# Side-chain swaps in a minibinder for a pyridoxamine 5'-phosphate oxidase domain protein

The starting design is an 84-residue minibinder that rests two helices and a loop against its target, a pyridoxamine 5'-phosphate oxidase N-terminal domain-containing protein. All structures and binding effects here are computed predictions, not laboratory measurements.

Target sequence: MNEVVKFLQENPVQYLATVGCDGKAKCHPFMFAGELGGKLWFCTNNQKDVYKDMQSNPNIEVSVSSPAYAWIRLSGEAVFENNMDAKKMCIQNPIVKGQYGDATNPIFEVFYLKNAHAVIADFSGNPPKEYNL

Starting design: MTRAQADGLLSFLFSLRNAPKAAILDFIVDFLMIDEDGRSPDGLVTLDQLRSIVDESFAAFDAGASDEEYEELADELRRRHVSH

In silico complex, binder last:
């Protein structure tokens, strides 16, 4: 968990893949919000295509690389939950707060990944590190 | 754009000053739901404003601007883009 959280926090602008409502692969710029209660949390706007995709098919994968040419692949099932503590954590980010005002905004949604699996790899020659979360 | 939107954006860019500029712009455009006409749904944020703010902020970061120098730029960007 700590190595996964660290990687996502240090490389904050990521890409999240969904299965579109049309059955096609979609890729969305995204940002990890934080760890809370042993879960990896993200936020989104319920008017966006990425939200609609995850309602139709919750399977997603997040990818980002570091400046040192390491990368993560993080997969799981998006679970949307009206969790005020998670919403308050997400709203601490100034761009999120600027967009939504406060955690009670009805278009503001948070989700965590169920059955999460992460792989962190690089070019060191060492085996990739795998995490079941 | 509103003052809160500008404050959030400028603070976000400062926190990400070491990240790739193009990826940040992609995220912001998607985050604010900028449409093909270059406007947010509330009409208060435009793509031209975002490009100006992002480009000028990263020009300053690349030039090694101090925290104080960025705050002066941020104040100018607020004056230019925040509506009353």
């Amino acid at each position: 968990m700590n190595e996964v959280v660290k990687f996502l926090q240090e490389n904050p602008v990521q890409y999240l893949a969904t299965v579109g409502c049309d059955g096609k692969a979609k890729c969305h710029p995204f940002m990890f919000a934080g760890e809370l209660g042993g879960k990896l949390w993200f936020c989104t706007n319920n008017q966006k295509d990425v939200y609609k995709d995850m309602q139709s098919n919750p399977n997603i994968e997040v990818s980002v690389s570091s400046p040192a040419y390491a990368w993560i692949r993080l997969s799981g099932e998006a679970v949307f939950e009206n969790n005020m503590d998670a919403k308050k954590m997400c709203i601490q980010n100034p761009i999120v707060k600027g967009q939504y005002g406060d955690a009670t905004n009805p278009i503001f949604e948070v989700f965590y990944l169920k059955n999460a699996h992460a792989v962190i790899a690089d070019f060191s020659g060492n085996p990739p590190k795998e995490y079941n979360l | 754009m509103t003052r809160a939107q500008a404050d959030g954006l400028l603070s976000f860019l400062f926190s990400l000053r070491n990240a790739p500029k193009a990826a940040i712009l992609d995220f912001i455009v998607d985050f604010l739901m900028i449409d093909e006409d270059g406007r947010s749904p509330d009409g208060l944020v435009t793509l031209d404003q975002l490009r100006s703010i992002v480009d000028e902020s990263f020009a300053a970061f690349d030039a090694g601007a101090s925290d104080e120098e960025y705050e002066e730029l941020a104040d100018e960007l607020r004056r230019r883009h925040v509506s009353h």

On the binder's first helix, S11 meets target P94, F12 lies against target M31 and I95, and L16 covers target P12. On the second helix, F27 sits on target P29, F30 and M31, while F31 nestles against target I95, V96, Q99 and Y100. The rest is more polar: binder D30 forms a salt bridge with target K48, binder L32 reaches target Q99, and binder M33, in the following loop, leans on target Q47 and K48.

Each mutant is compared with the parent, meaning the best design up to that point. Swaps always refer to binder residues.

## G8F

G8, on the first helix, only grazes target P94 and I95. With phenylalanine in its place, the modelled interaction gets weaker. The mutant has no reliable predicted pose, but a large ring may simply not fit where glycine lets the helix approach the target.

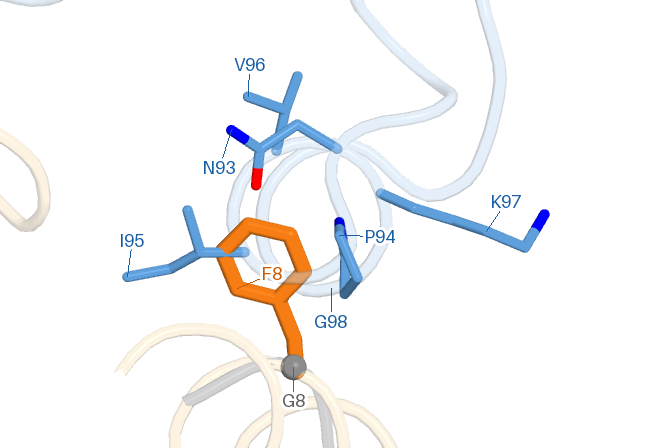
G8F laid onto the parent's pose near target P94, I95 and G98, with the old side chain in gray, the new one in orange and target residues in blue. Only one of the repeated predictions is pictured each time, with dashes for its possible hydrogen bonds; only those that persist from model to model count as bonds in the text.

## I24A

I24, on the second helix, brushes target V13. Trimming it to alanine is predicted to be tolerated, with no real gain, so the parent stays. A24 makes no steady target contact, which suggests that the isoleucine's light touch contributes little.

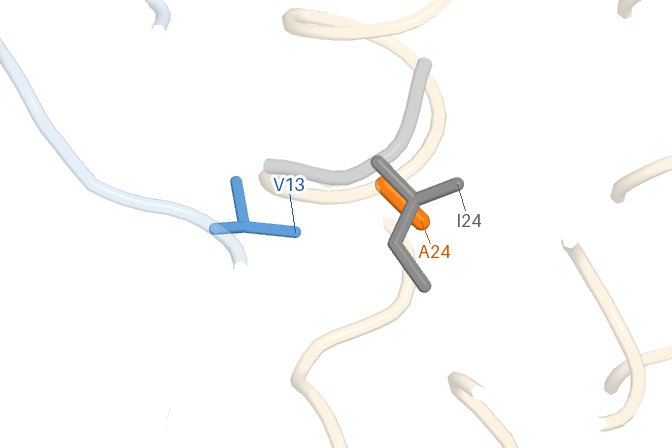
I24A beside target V13.

## A23F and F27L

On the second helix, A23 lightly touches target V13 and Y15 and becomes phenylalanine, while F27, resting on target P29, F30 and M31, becomes leucine. The pair is predicted to be damaging, and the binder's placement becomes uncertain. Crowding at 23 or loss of the flat ring at 27 could each be responsible.

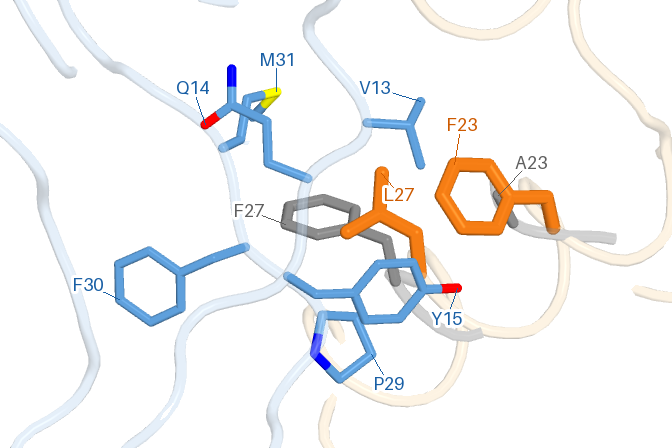
A23F and F27L with target V13, Y15, P29, F30 and M31.

## F12M and F27W

Methionine replaces F12, which lies against target M31 and I95, and tryptophan replaces F27 over target P29, F30 and M31. The modelled interaction weakens, leaving no dependable picture of the new contacts. Methionine is more flexible than phenylalanine and tryptophan is bulkier, so either might spoil the fit.

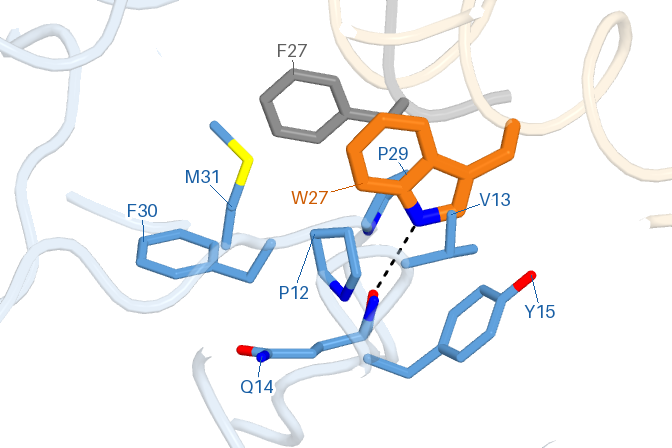
The F27W swap among target V13, Y15, P29, F30 and M31.

## I24V

This mutant shortens I24, at the fringe of target V13, to valine. Predicted binding is essentially unchanged, and the swap is not kept. V24 still skims V13. Together with the alanine result, this implies that a large side chain is unnecessary here.

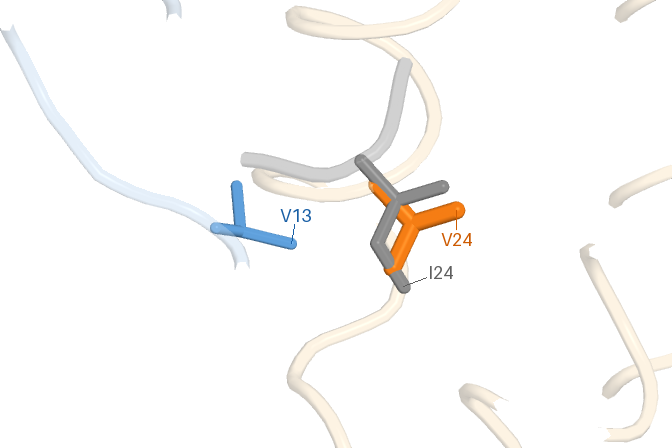
I24V next to target V13.

## F31L

F31, on the second helix, contacts I95, V96, Q99 and Y100 in a helical stretch of the target. Changing it to leucine makes the modelled interaction weaker. No trustworthy pose emerges. Leucine is still hydrophobic, so the likely loss is the reach and broad face of the aromatic ring.

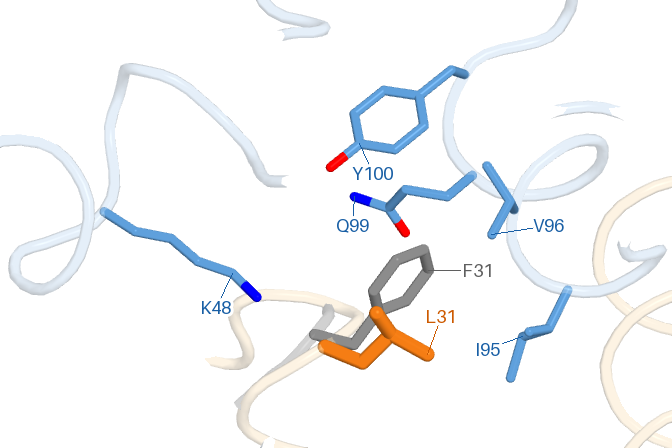
F31L with target I95, V96, Q99 and Y100.

## L9M and F12I

Both swaps are on the first helix, where L9 has a glancing contact with target I95 and F12 presses against target M31 and I95. Methionine at 9 with isoleucine at 12 is predicted to be damaging. The new contacts are uncertain. A branched isoleucine may be a poor substitute for the ring, though an effect of L9M cannot be excluded.

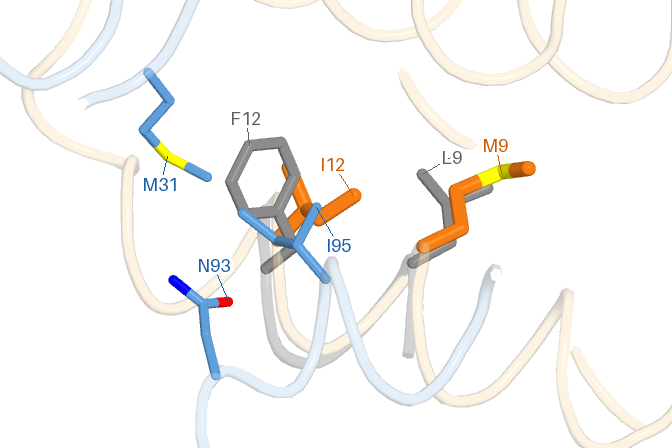
L9M and F12I near target M31, N93 and I95.

## F12A

Here F12 changes alone, giving up the ring that meets target M31 and I95 to become alanine. The modelled interaction gets weaker, and the binder cannot be placed reliably. A methyl group probably leaves this hydrophobic patch uncovered, and a need for phenylalanine would also fit both double mutants that replace F12.

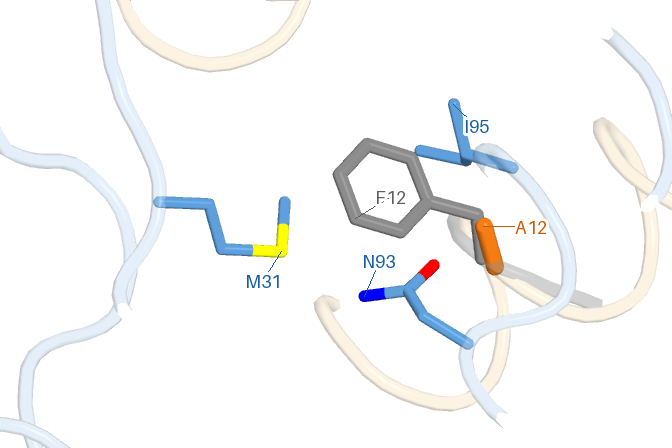
F12A near target M31, N93 and I95.

## I24A and I28L

Two isoleucines on the second helix change together: I24, which brushes target V13, becomes alanine, and I28, which brushes target I95, becomes leucine. The combination is predicted to be advantageous, and this mutant becomes the parent.

A24 has no lasting target contact, and L28 still only grazes I95. The gains appear nearby, where binder F31 makes a backbone hydrogen bond to target Q99 and binder M33 reaches target N45. Since I24A alone changes little, I28L seems to matter, either by itself or in partnership with it. Leucine suits helices better than isoleucine and may let this one settle differently.

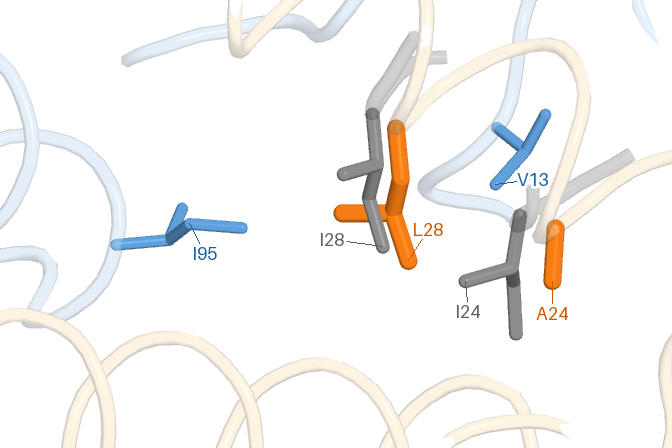
I24A and I28L with target V13 and I95.

## L32K

In the new parent, L32 sits at the end of the second helix, just within reach of target Q99. Lysine here makes the modelled interaction much weaker. With no credible pose, the cause is unclear, but the swap trades hydrophobic surface for a positive charge in a region that already holds target K48.

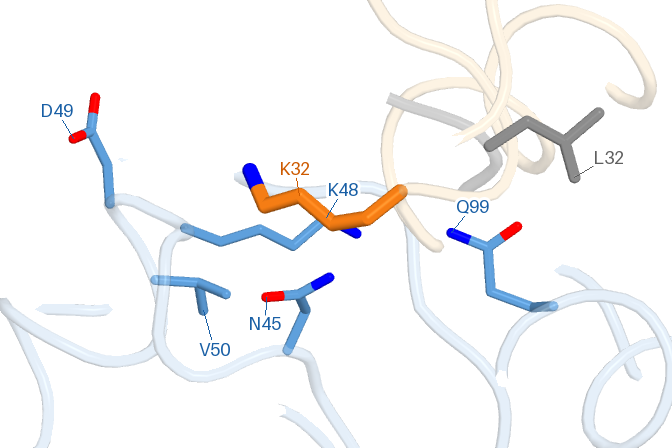
L32K laid onto the parent's pose, with target N45, K48, D49 and Q99.

## M33H

The binder's loop residue M33 lies along target N45 and K48. A swap to histidine is predicted to be severely damaging, and the arrangement of the complex is left in doubt. Methionine can bend along the carbon portions of polar side chains, which a shorter, stiffer and more polar histidine may be unable to do.

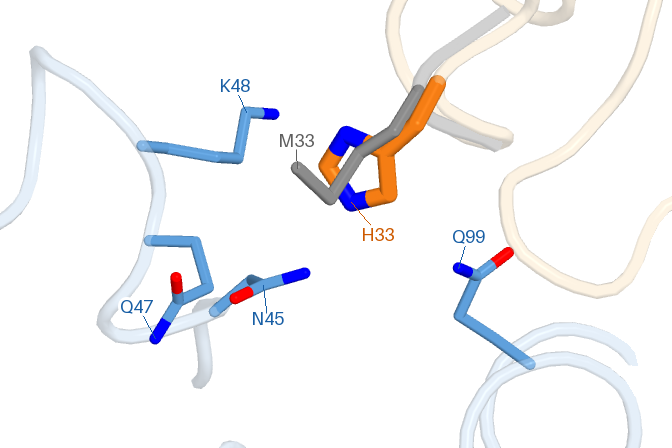
M33H among target N45, Q47, K48 and Q99.

## D30M

D30, on the second helix, touches target P29 and holds target K48 through both a salt bridge and a backbone hydrogen bond. When methionine replaces it, the modelled interaction becomes far weaker. The new contacts cannot be read with confidence, but a neutral side chain cannot form the salt bridge, making the lost charge pair the likely cause.

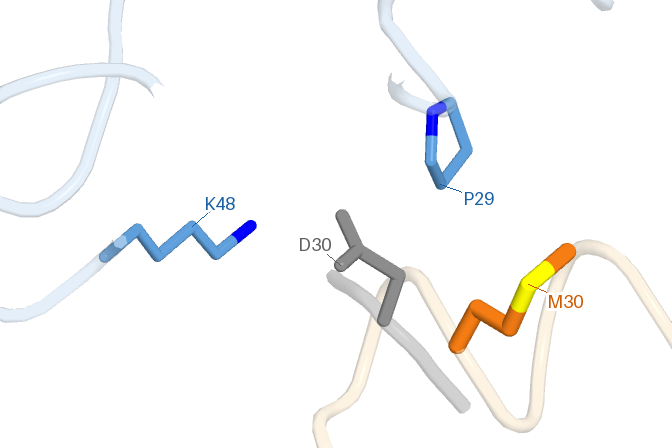
D30M beside target P29 and K48.

## L32F

L32, with its faint contact to target Q99, now becomes phenylalanine. The modelled interaction gets much stronger, and the swap joins I24A and I28L in the parent.

F32 lies against both I95 and Q99 of the target. Elsewhere, binder Q5 gains a hydrogen bond to target Q99, binder A23 meets target V13, and binder F31 picks up contact with target Y100. The backbone hydrogen bonds of binder D30 and F31 disappear, as does the contact between binder M33 and target N45. The ring probably covers nonpolar surface that leucine hardly reaches and that charged lysine suits poorly.

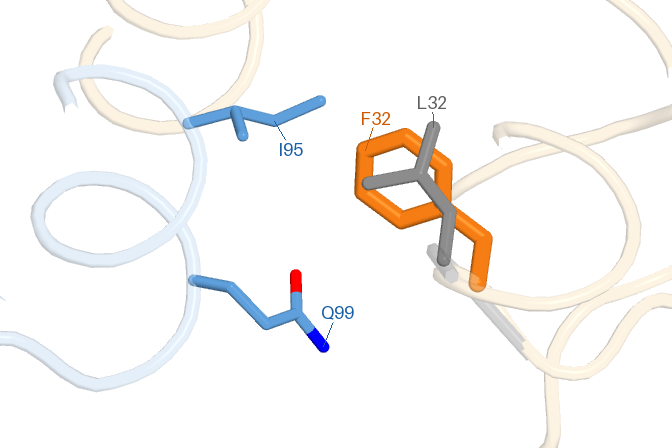
L32F with target I95 and Q99.

## A4E

A4, early in the first helix, skims target G98. Glutamate is predicted to be tolerated without any clear benefit, so it is not carried forward. E4 has the same marginal contact, and its charge presumably stays in water at the edge of the interface.

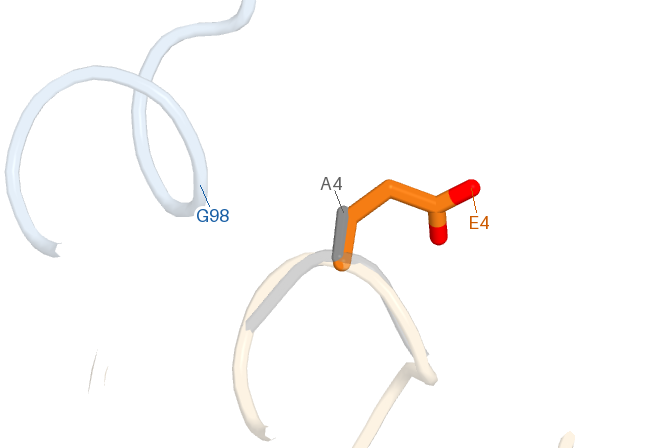
A4E near target G98.

## S11V

S11, on the first helix, rests against target P94. Swapping it for valine leaves the modelled interaction about as strong as before, and the parent keeps serine. V11 also rests on P94, suggesting that a small side chain serves here whether polar or not.

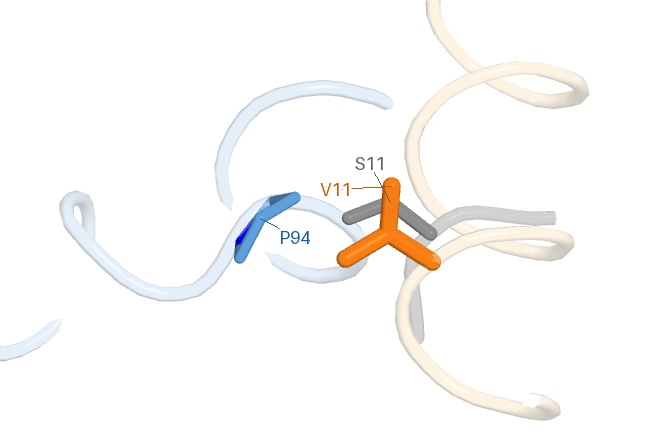
S11V against target P94.

## L16A

In the current parent, L16 on the first helix covers target loop residues P12 and V13. Cutting it back to alanine is predicted to be advantageous, and this mutant takes over as the parent.

A16 only grazes those residues, but the contacts around them shift. Binder F12 and A19 now meet target V13, while binder A23 and F27 lose it, and binder F31 loses target V96. The smaller side chain may let the first helix and its adjoining loop settle more comfortably against the target.

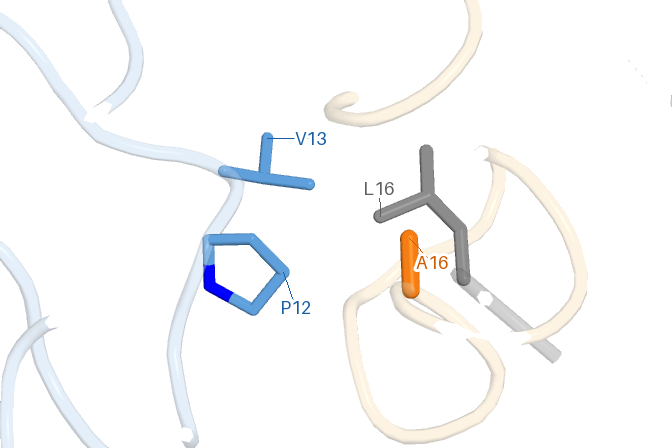
L16A with target P12 and V13.

## S15D

S15, on the first helix, makes slight contact with target P12. With aspartate there, the modelled interaction holds steady, and the parent is unchanged. D15 touches P12 just as lightly, and its charge appears to find no partner.

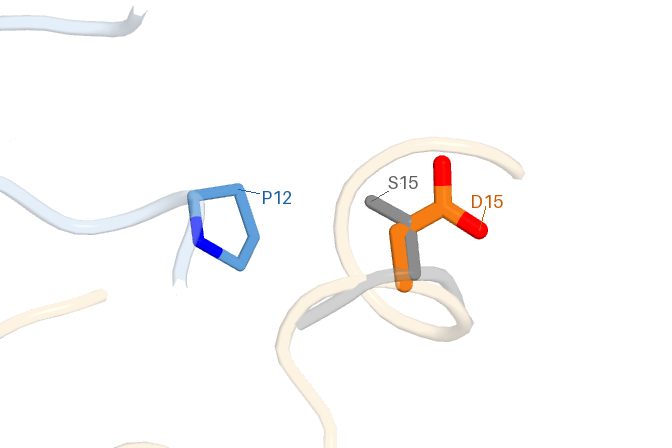
S15D beside target P12.

## F27Y

Tyrosine adds a hydroxyl to F27, the second-helix ring seated on target P29, F30 and M31. The swap is predicted to be tolerated but offers no clear advantage, so phenylalanine stays. Y27 keeps the same contacts, probably because the ring's shape is preserved. That fits the weaker predictions with leucine and tryptophan, although each of those comes with a second swap.

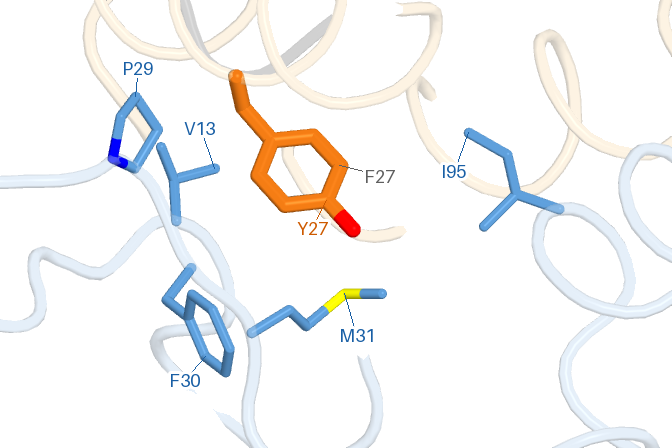
F27Y over target P29, F30 and M31.

## The resulting design: L16A, I24A, I28L and L32F

The best design overall carries L16A, I24A, I28L and L32F. Its modelled interaction is much stronger than that of the starting design, and its interface is predicted with confidence.

Final design: MTRAQADGLLSFLFSARNAPKAAALDFLVDFFMIDEDGRSPDGLVTLDQLRSIVDESFAAFDAGASDEEYEELADELRRRHVSH

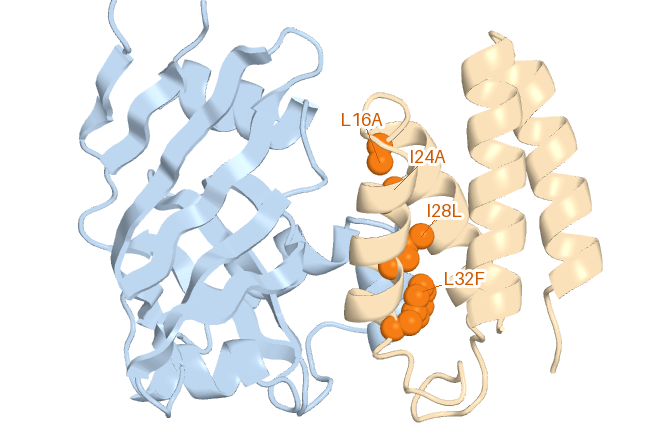
The whole final complex, with the target in pale blue, the binder in pale orange and the side chains of L16A, I24A, I28L and L32F as orange spheres.

## What this target wants from a binder

The predictions favor an aromatic core. Binder F12 covers target V13, M31 and I95, and phenylalanine or tyrosine at binder position 27 lies on target P29, F30 and M31. Binder F31 and F32 share target I95 and Q99, with F31 also reaching target Y100. At both 31 and 32, phenylalanine is predicted to bind better than leucine.

Beside that core, the predictions favor aspartate at binder position 30 to pair with target K48, and a flexible methionine at 33 to lie along the same lysine. The final model also has hydrogen bonds from binder Q5 to target Q99 and from binder D26 to target Y15, plus a contact between binder N18 and target P67, though no swap tests these.

Around the binder's rim, the models prefer a small alanine at 16, and leucine at 28 alongside alanine at 24, while positions 4, 11 and 15 accept the swaps tried. They disfavor a bulky ring at 8, removal of the core rings, lysine at 32, histidine at 33 and loss of the negative charge at 30.